The target is 50S ribosomal protein L7ae from Bacillota.

Target sequence: MTGGRDGATIPECAQSQDPPDLAAIERCFRAARRKTVGTKQTLKAIKNESPRLVLVAEDADPQVVRPILELCRERRLAVVRVASMLELGRCCGIEVGAATASVIG

Starting binder: MLDKVIKMVKGPNYPAQPIIDEGGSIMMDIEAIVKKKSPKIAKEFRKVKDDFQRDLYKISKMSKKELIKMLKDYDKKFKKILKKLQ

All structures and effects described here come from computation, not from experiment.

## Variant 1: Asp21, Met28, Asp29

The starting binder, our first parent, receives Asp21Ser/Met28Gln/Asp29Ser on its second helix. Asp21 hydrogen-bonds to the backbone of target Thr39, Lys40 and Gln41, Met28 rests against target Thr36 and Gln41, and Asp29 forms a salt bridge with target Lys44.

With these substitutions in place, the binder is predicted to fall far behind the parent. No reliable binding position emerges. Asp21 meets the start of a target helix, where exposed backbone NH groups welcome a carboxylate, so its loss is one plausible cause.

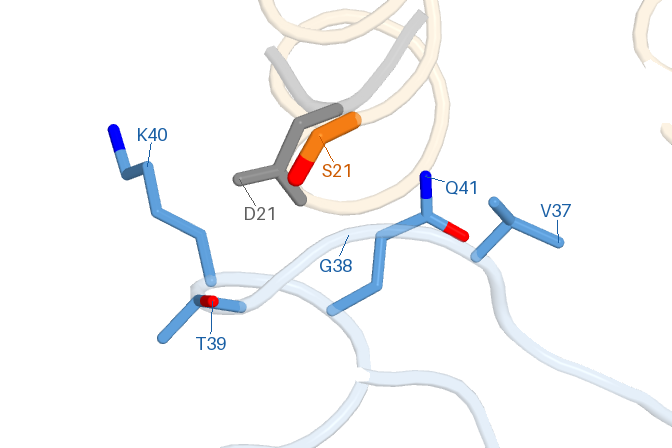
Asp21Ser overlaid on the parent's pose near target Thr39, Lys40 and Gln41, with the old side chain gray, the new one orange and target residues blue. Here and below, any dashes link polar atoms that lie close in one sampled model; the text goes by what most predictions agree on, which may be fewer bonds.

## Variant 2: Ile20, Glu31, Arg46

Next comes Ile20His/Glu31Gln/Arg46Gly. Ile20 touches target Ile94, Glu31 pairs with target Arg34, and Arg46 sits near the like-charged target Arg33.

Our model suggests that the trio greatly hinders recognition. His20 keeps a backbone hydrogen bond to target Gln41 and now meets target Val37, but Gln31 and Gly46 make no lasting contact. The lost salt bridge and a helix-loosening glycine may outweigh any relief from repulsion.

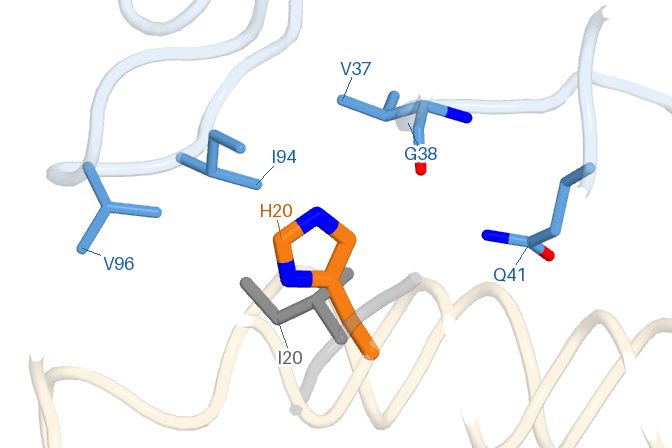
Ile20His with target Val37, Gln41 and Ile94.

## Variant 3: Ile20, Glu22, Met28, Lys49

Ile20Val/Glu22Gln/Met28Ile/Lys49Gln alters two hydrophobic contacts, Glu22's salt bridge to target Lys40, and a lysine near target Arg34.

Predicted affinity drops steeply, and the binder cannot be placed with confidence. The shorter, branched side chains may fit less snugly, while glutamine cannot replace Glu22's charge.

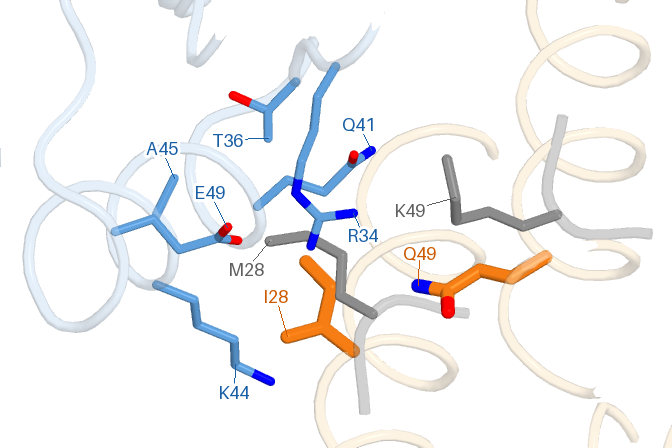
Met28Ile and Lys49Gln with target Arg34, Thr36 and Gln41.

## Variant 4: Ile6, Gly11, Gln17

In Ile6Tyr/Gly11Tyr/Gln17Ala, only Gln17 starts with a steady contact, against target Ala98.

The modelled binder underperforms the parent badly. Neither tyrosine engages, Ala17 just grazes target Val96 and Gly97, and binder Glu31 loses its salt bridge. The bulky rings might disturb the binder's own fold.

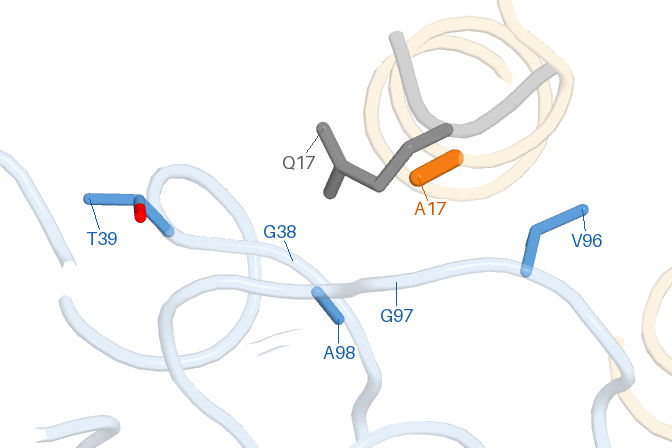
Gln17Ala with target Val96, Gly97 and Ala98.

## Variant 5: Ala16, Asp29, Lys61

Ala16Glu/Asp29Asn/Lys61Arg changes an alanine lying against target Val96 and the salt-bridge partners of target Lys44 and Glu95.

The model suggests much poorer recognition, with no dependable pose. Arginine preserves its charge, so likelier culprits are the neutralized Asp29 and an acid pressed against a hydrophobic valine.

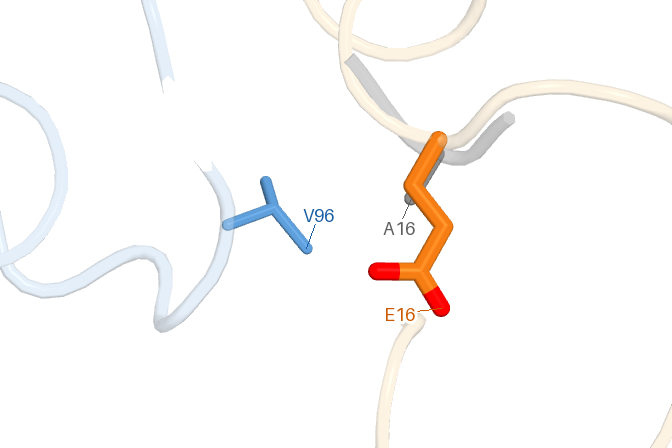
Ala16Glu overlaid on the parent's pose beside target Val96.

## Variant 6: Asp21, Met28, Asp29

Asp21Val/Met28Ser/Asp29Gln revisits the binder residues facing the target helix from Thr39 to Lys44.

Expected affinity declines sharply, and the complex is left uncertain. Valine's side chain cannot accept backbone hydrogen bonds, serine offers little packing surface, and glutamine has no charge. Any of these could contribute.

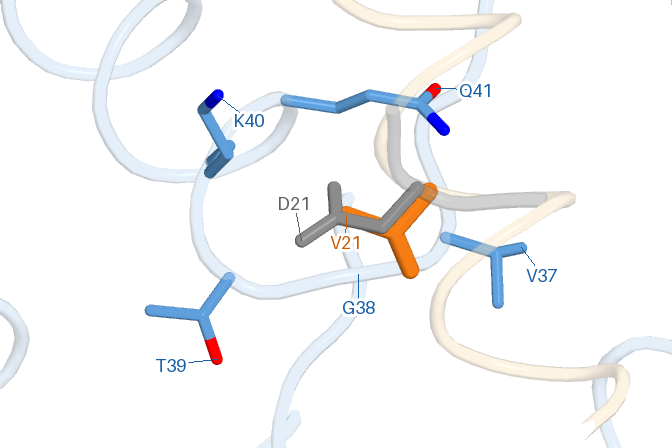
Asp21Val overlaid on the parent's pose near target Thr39, Lys40 and Gln41.

## Variant 7: Asp21, Ser25, Lys49, Gln53

Asp21Phe/Ser25Phe/Lys49Ile/Gln53Ile makes four polar positions hydrophobic. Besides Asp21's bonds, it affects Ser25's hydrogen bonds to target Lys44 and Gln53's to the backbone of target Lys35.

The binder appears far weaker than the parent in the model, which finds no convincing arrangement. Covering polar target groups without hydrogen-bonding to them is probably costly.

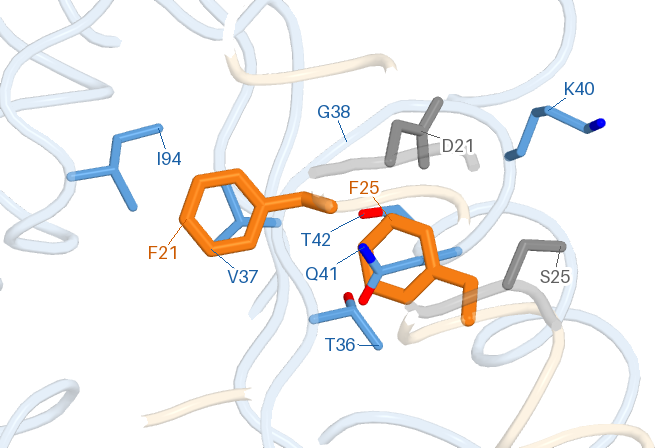
Asp21Phe and Ser25Phe overlaid on the parent's pose near target Gly38, Lys40 and Gln41.

## Variant 8: Glu22, Ser25, Lys49, Gln53

Glu22Ala/Ser25Thr/Lys49Asn/Gln53Arg changes the binder's partners for target Lys40, Lys44 and Lys35, plus the lysine near target Arg34.

Our model suggests that recognition suffers heavily, and it cannot settle on a pose. Removing an acid and placing arginine by the target's Arg33–Arg34–Lys35 strand both seem ill suited to this positive surface.

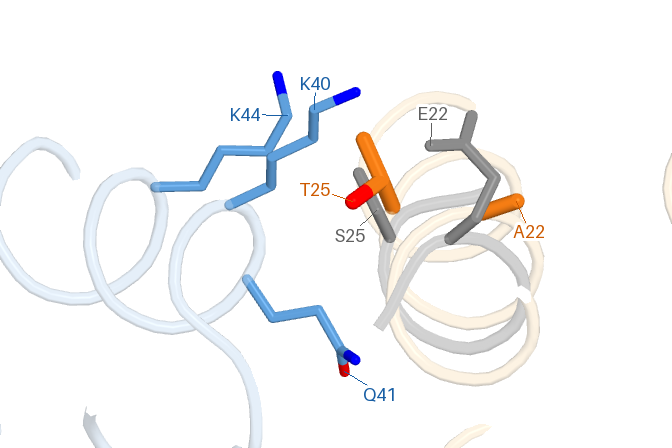
Ser25Thr and Glu22Ala with target Lys40, Gln41 and Lys44.

## Variant 9: Ile20, Gly24, Ser25

Ile20Val/Gly24Glu/Ser25Arg trims the side chain touching target Ile94 and enlarges two small ones. Gly24 only brushes target Gln41, and Ser25 bonds to target Lys44.

Predicted affinity falls far below the parent's, without a trustworthy pose. The larger residues may crowd the target helix, and Arg25 could repel its lysine.

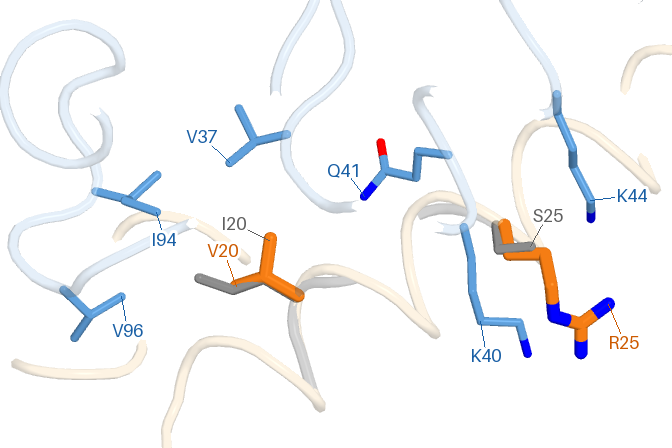
Ile20Val and Ser25Arg overlaid on the parent's pose near target Gln41, Lys44 and Ile94.

## Variant 10: Gln17, Asp21, Asp29, Arg46

Gln17Ser/Asp21His/Asp29Tyr/Arg46Glu replaces the contact with target Ala98 and both interface aspartates, and reverses the charge near target Arg33.

So altered, the binder is predicted to trail the parent widely, and its placement is unresolved. A potentially attractive Glu46 apparently cannot offset the other changes.

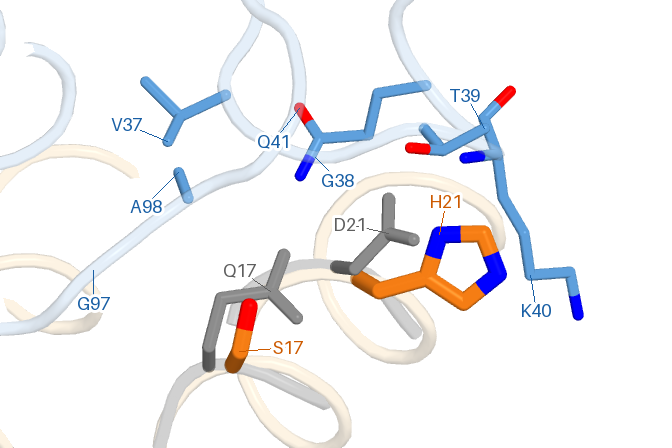
Asp21His and Gln17Ser overlaid on the parent's pose near target Thr39, Lys40, Gln41 and Ala98.

## Variant 11: Met28, Tyr57, Lys61

Met28Ser/Tyr57Trp/Lys61Arg involves the methionine against target Thr36 and Gln41, the tyrosine against target Val37 and Ile94, and the lysine paired with target Glu95.

The model suggests severely impaired recognition and gives no firm pose. Serine may leave a gap, while tryptophan may overfill tyrosine's site.

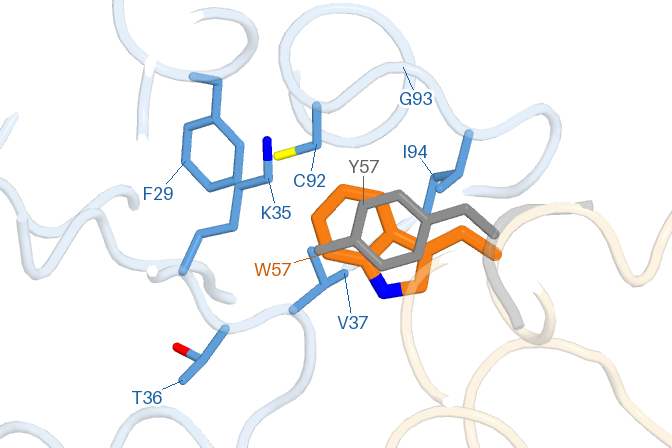
Tyr57Trp with target Phe29, Val37 and Ile94.

## Variant 12: Pro18, Gly24, Ile33, Tyr57

In Pro18Glu/Gly24Leu/Ile33Lys/Tyr57Arg, Tyr57 is the only substantial contact replaced, as Gly24 merely skims the target.

Computed affinity declines greatly, and the binder docks differently. Leu24 meets target Ile94 and Val96, Arg57 bonds to the backbone of target Glu95, and Glu18 grazes target Lys40. Added bulk at 24 and the missing ring may both unseat the original fit.

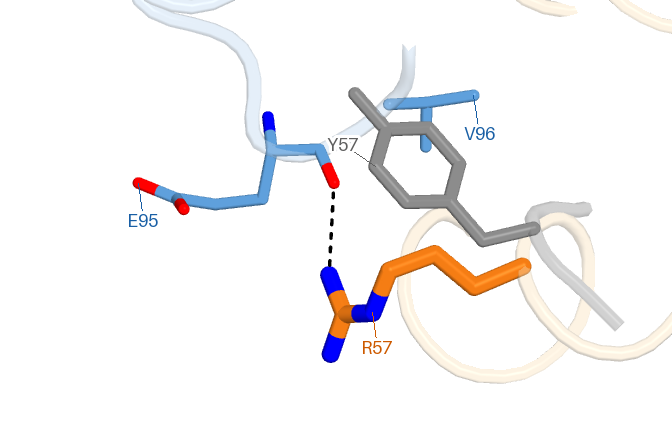
Tyr57Arg near target Glu95 and Val96, with the old binder overlaid on the new pose.

## Variant 13: Glu22, Asp29, Arg46

Glu22Asn/Asp29Trp/Arg46Asp removes the acids paired with target Lys40 and Lys44 and adds one near target Arg33.

The binder is predicted to do much worse than the parent, with no credible docking. The location of negative charge seems to matter, since the new acid does not rescue the loss of two salt bridges.

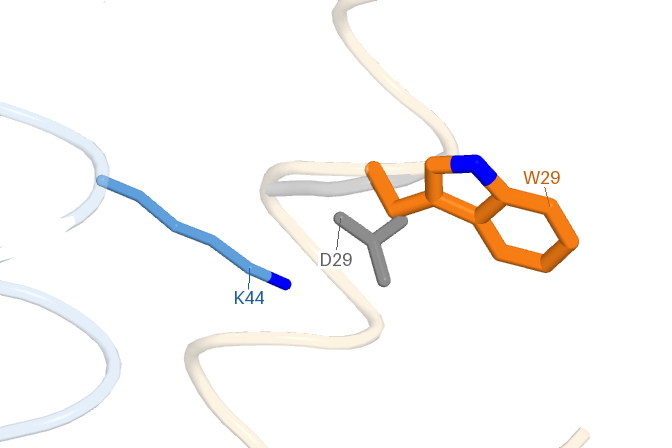
Asp29Trp overlaid on the parent's pose beside target Lys44.

## Variant 14: Lys4, Glu31, Lys49, Gln53

Lys4Arg/Glu31Ala/Lys49Glu/Gln53Lys changes a lysine near target Lys40, two residues facing target Arg34, and the glutamine bonded to target Lys35.

Our model suggests a large loss of recognition. Arg4 still faces a like charge, Lys53 keeps the backbone bond, and Ala31 makes no contact. Glu49 scarcely reaches target Arg34, so it probably cannot replace the lost salt bridge.

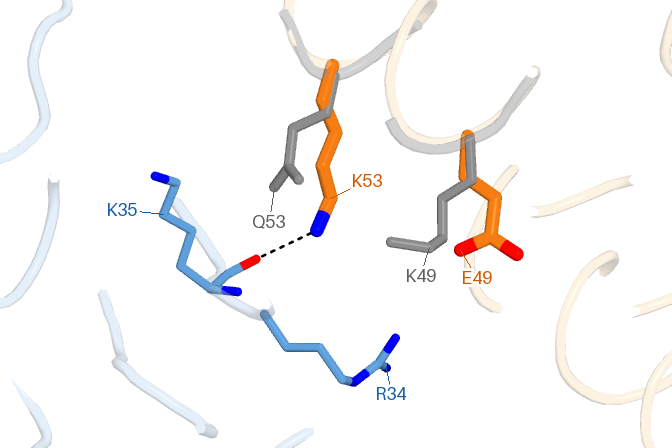
Gln53Lys and Lys49Glu with target Arg34 and Lys35.

## Variant 15: Pro15, Lys49, Asp50, Lys61

Pro15Asn/Lys49Phe/Asp50Glu/Lys61Arg replaces two residues without steady contacts, Pro15 and Asp50, and the lysines near target Arg34 and Glu95.

Predicted affinity improves, and this variant becomes the parent. Glu50, one carbon longer than aspartate, forms a salt bridge with target Arg33. Phe49 makes no steady contact but removes a like charge. Arg61 both pairs with and lies against target Glu95, which also gains a hydrogen bond from binder Ser60.

Better charge matching is a likely explanation, though no single substitution can be credited. Lys61Arg also appeared in two much poorer variants.

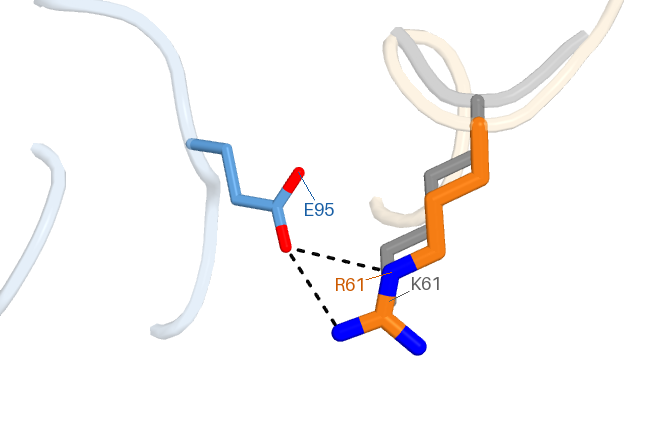
Lys61Arg with target Glu95.

## Variant 16: Gly11, Gly23, Ser60

The new parent receives Gly11Gln/Gly23Ala/Ser60Ala. Neither glycine has a steady target contact, while Ser60 hydrogen-bonds to target Glu95.

With these in place, the binder is predicted to outbind the parent, and all three are carried forward. Ala60 now nestles against target Glu95, while Gln11 and Ala23 make no lasting contact. The contacts do not explain the gain, but alanine favors helices and may steady the binder at 23 and 60.

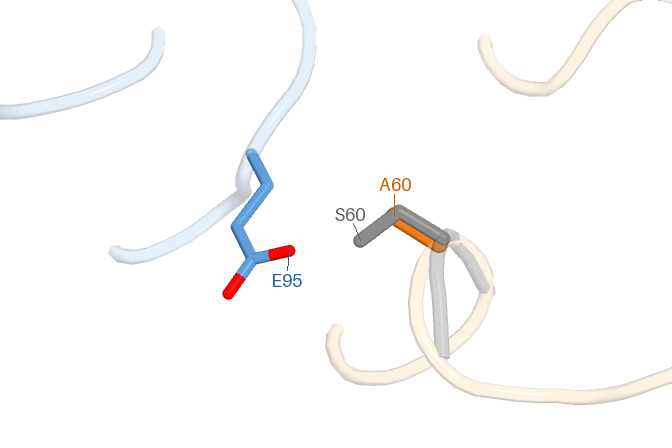
Ser60Ala with target Glu95.

## Variant 17: Asp21, Glu22, Glu50, Arg61

Asp21Glu/Glu22Gln/Glu50Lys/Arg61Lys lengthens the backbone-binding aspartate and alters the partners of target Lys40, Arg33 and Glu95.

The model suggests far weaker recognition and cannot position the binder reliably. Lys50 would face a like charge, Gln22 cannot form a salt bridge, and Glu21 may overreach the backbone site.

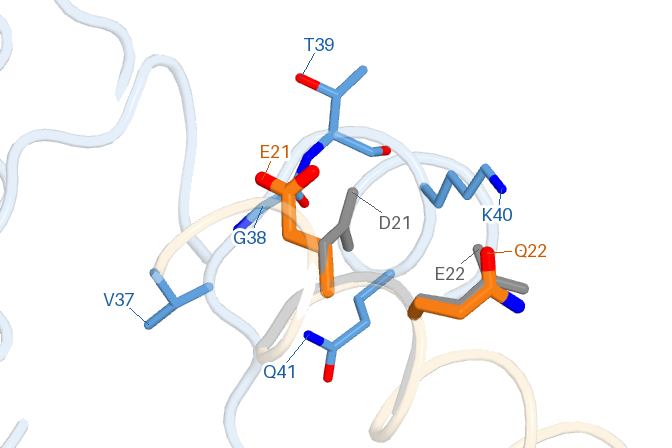
Asp21Glu and Glu22Gln overlaid on the parent's pose near target Thr39, Lys40 and Gln41.

## Variant 18: Ser25, Gln53, Tyr57

Ser25Tyr/Gln53Glu/Tyr57Lys changes the hydrogen-bond partners of target Lys44 and Lys35, and the ring now resting on target Phe29, Val37 and Ile94.

Expected affinity plunges, and no clear pose remains. Tyrosine may be too large at 25, and lysine is a poor match for the hydrophobic patch at 57.

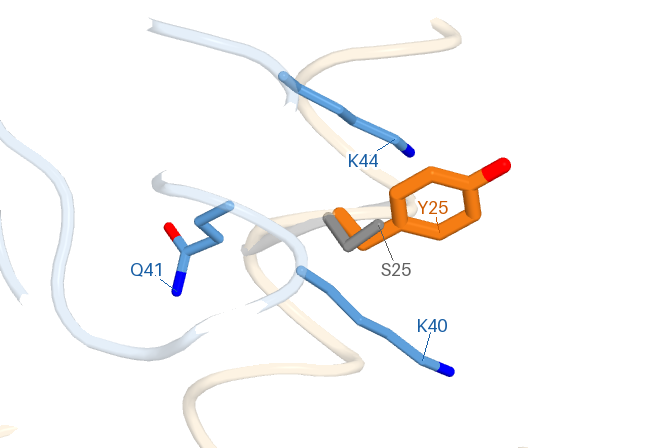
Ser25Tyr overlaid on the parent's pose near target Lys40, Gln41 and Lys44.

## What the target wants

The best design is variant 16, which carries Gly11Gln/Pro15Asn/Gly23Ala/Lys49Phe/Asp50Glu/Ser60Ala/Lys61Arg. It is predicted to bind far better than the starting binder, through a confidently modelled interface.

Final binder: MLDKVIKMVKQPNYNAQPIIDEAGSIMMDIEAIVKKKSPKIAKEFRKVFEDFQRDLYKIARMSKKELIKMLKDYDKKFKKILKKLQ

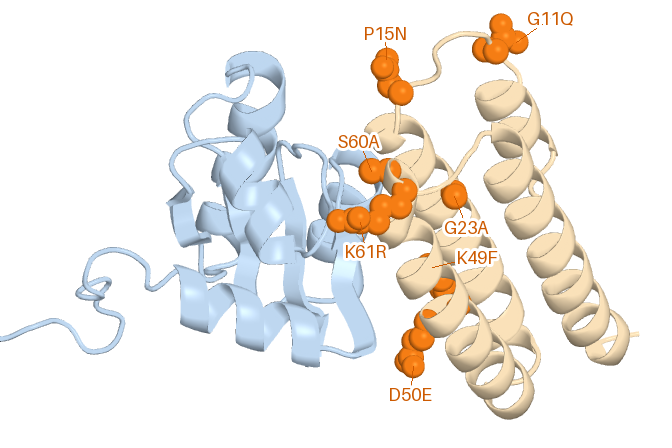
The final complex, with the target pale blue, the binder pale orange and side chains that differ from the start as orange spheres.

The predictions favor well-placed acids against this largely positive surface. On the binder's second helix, Asp21 caps the backbone of target Thr39 to Gln41, while Glu22, Asp29 and Glu31 pair with target Lys40, Lys44 and Arg34. On the third, Glu50 reaches target Arg33, Gln53 bonds to the backbone of target Lys35, and Arg61 meets the acidic target Glu95 alongside Ala60.

They also favor keeping binder positions 16, 24 and 25 small, with Ser25 bonding to target Lys44. Ile20 stays, Met28 lies across target Thr36, Gln41, Lys44 and Ala45, and Tyr57 covers target Phe29, Val37 and Ile94.

Changes to avoid, by these predictions, are neutralizing the acids, adding positive charge opposite the target's basic residues, crowding the small positions and replacing Met28 or Tyr57. Every variant combined several substitutions, so each preference remains an inference.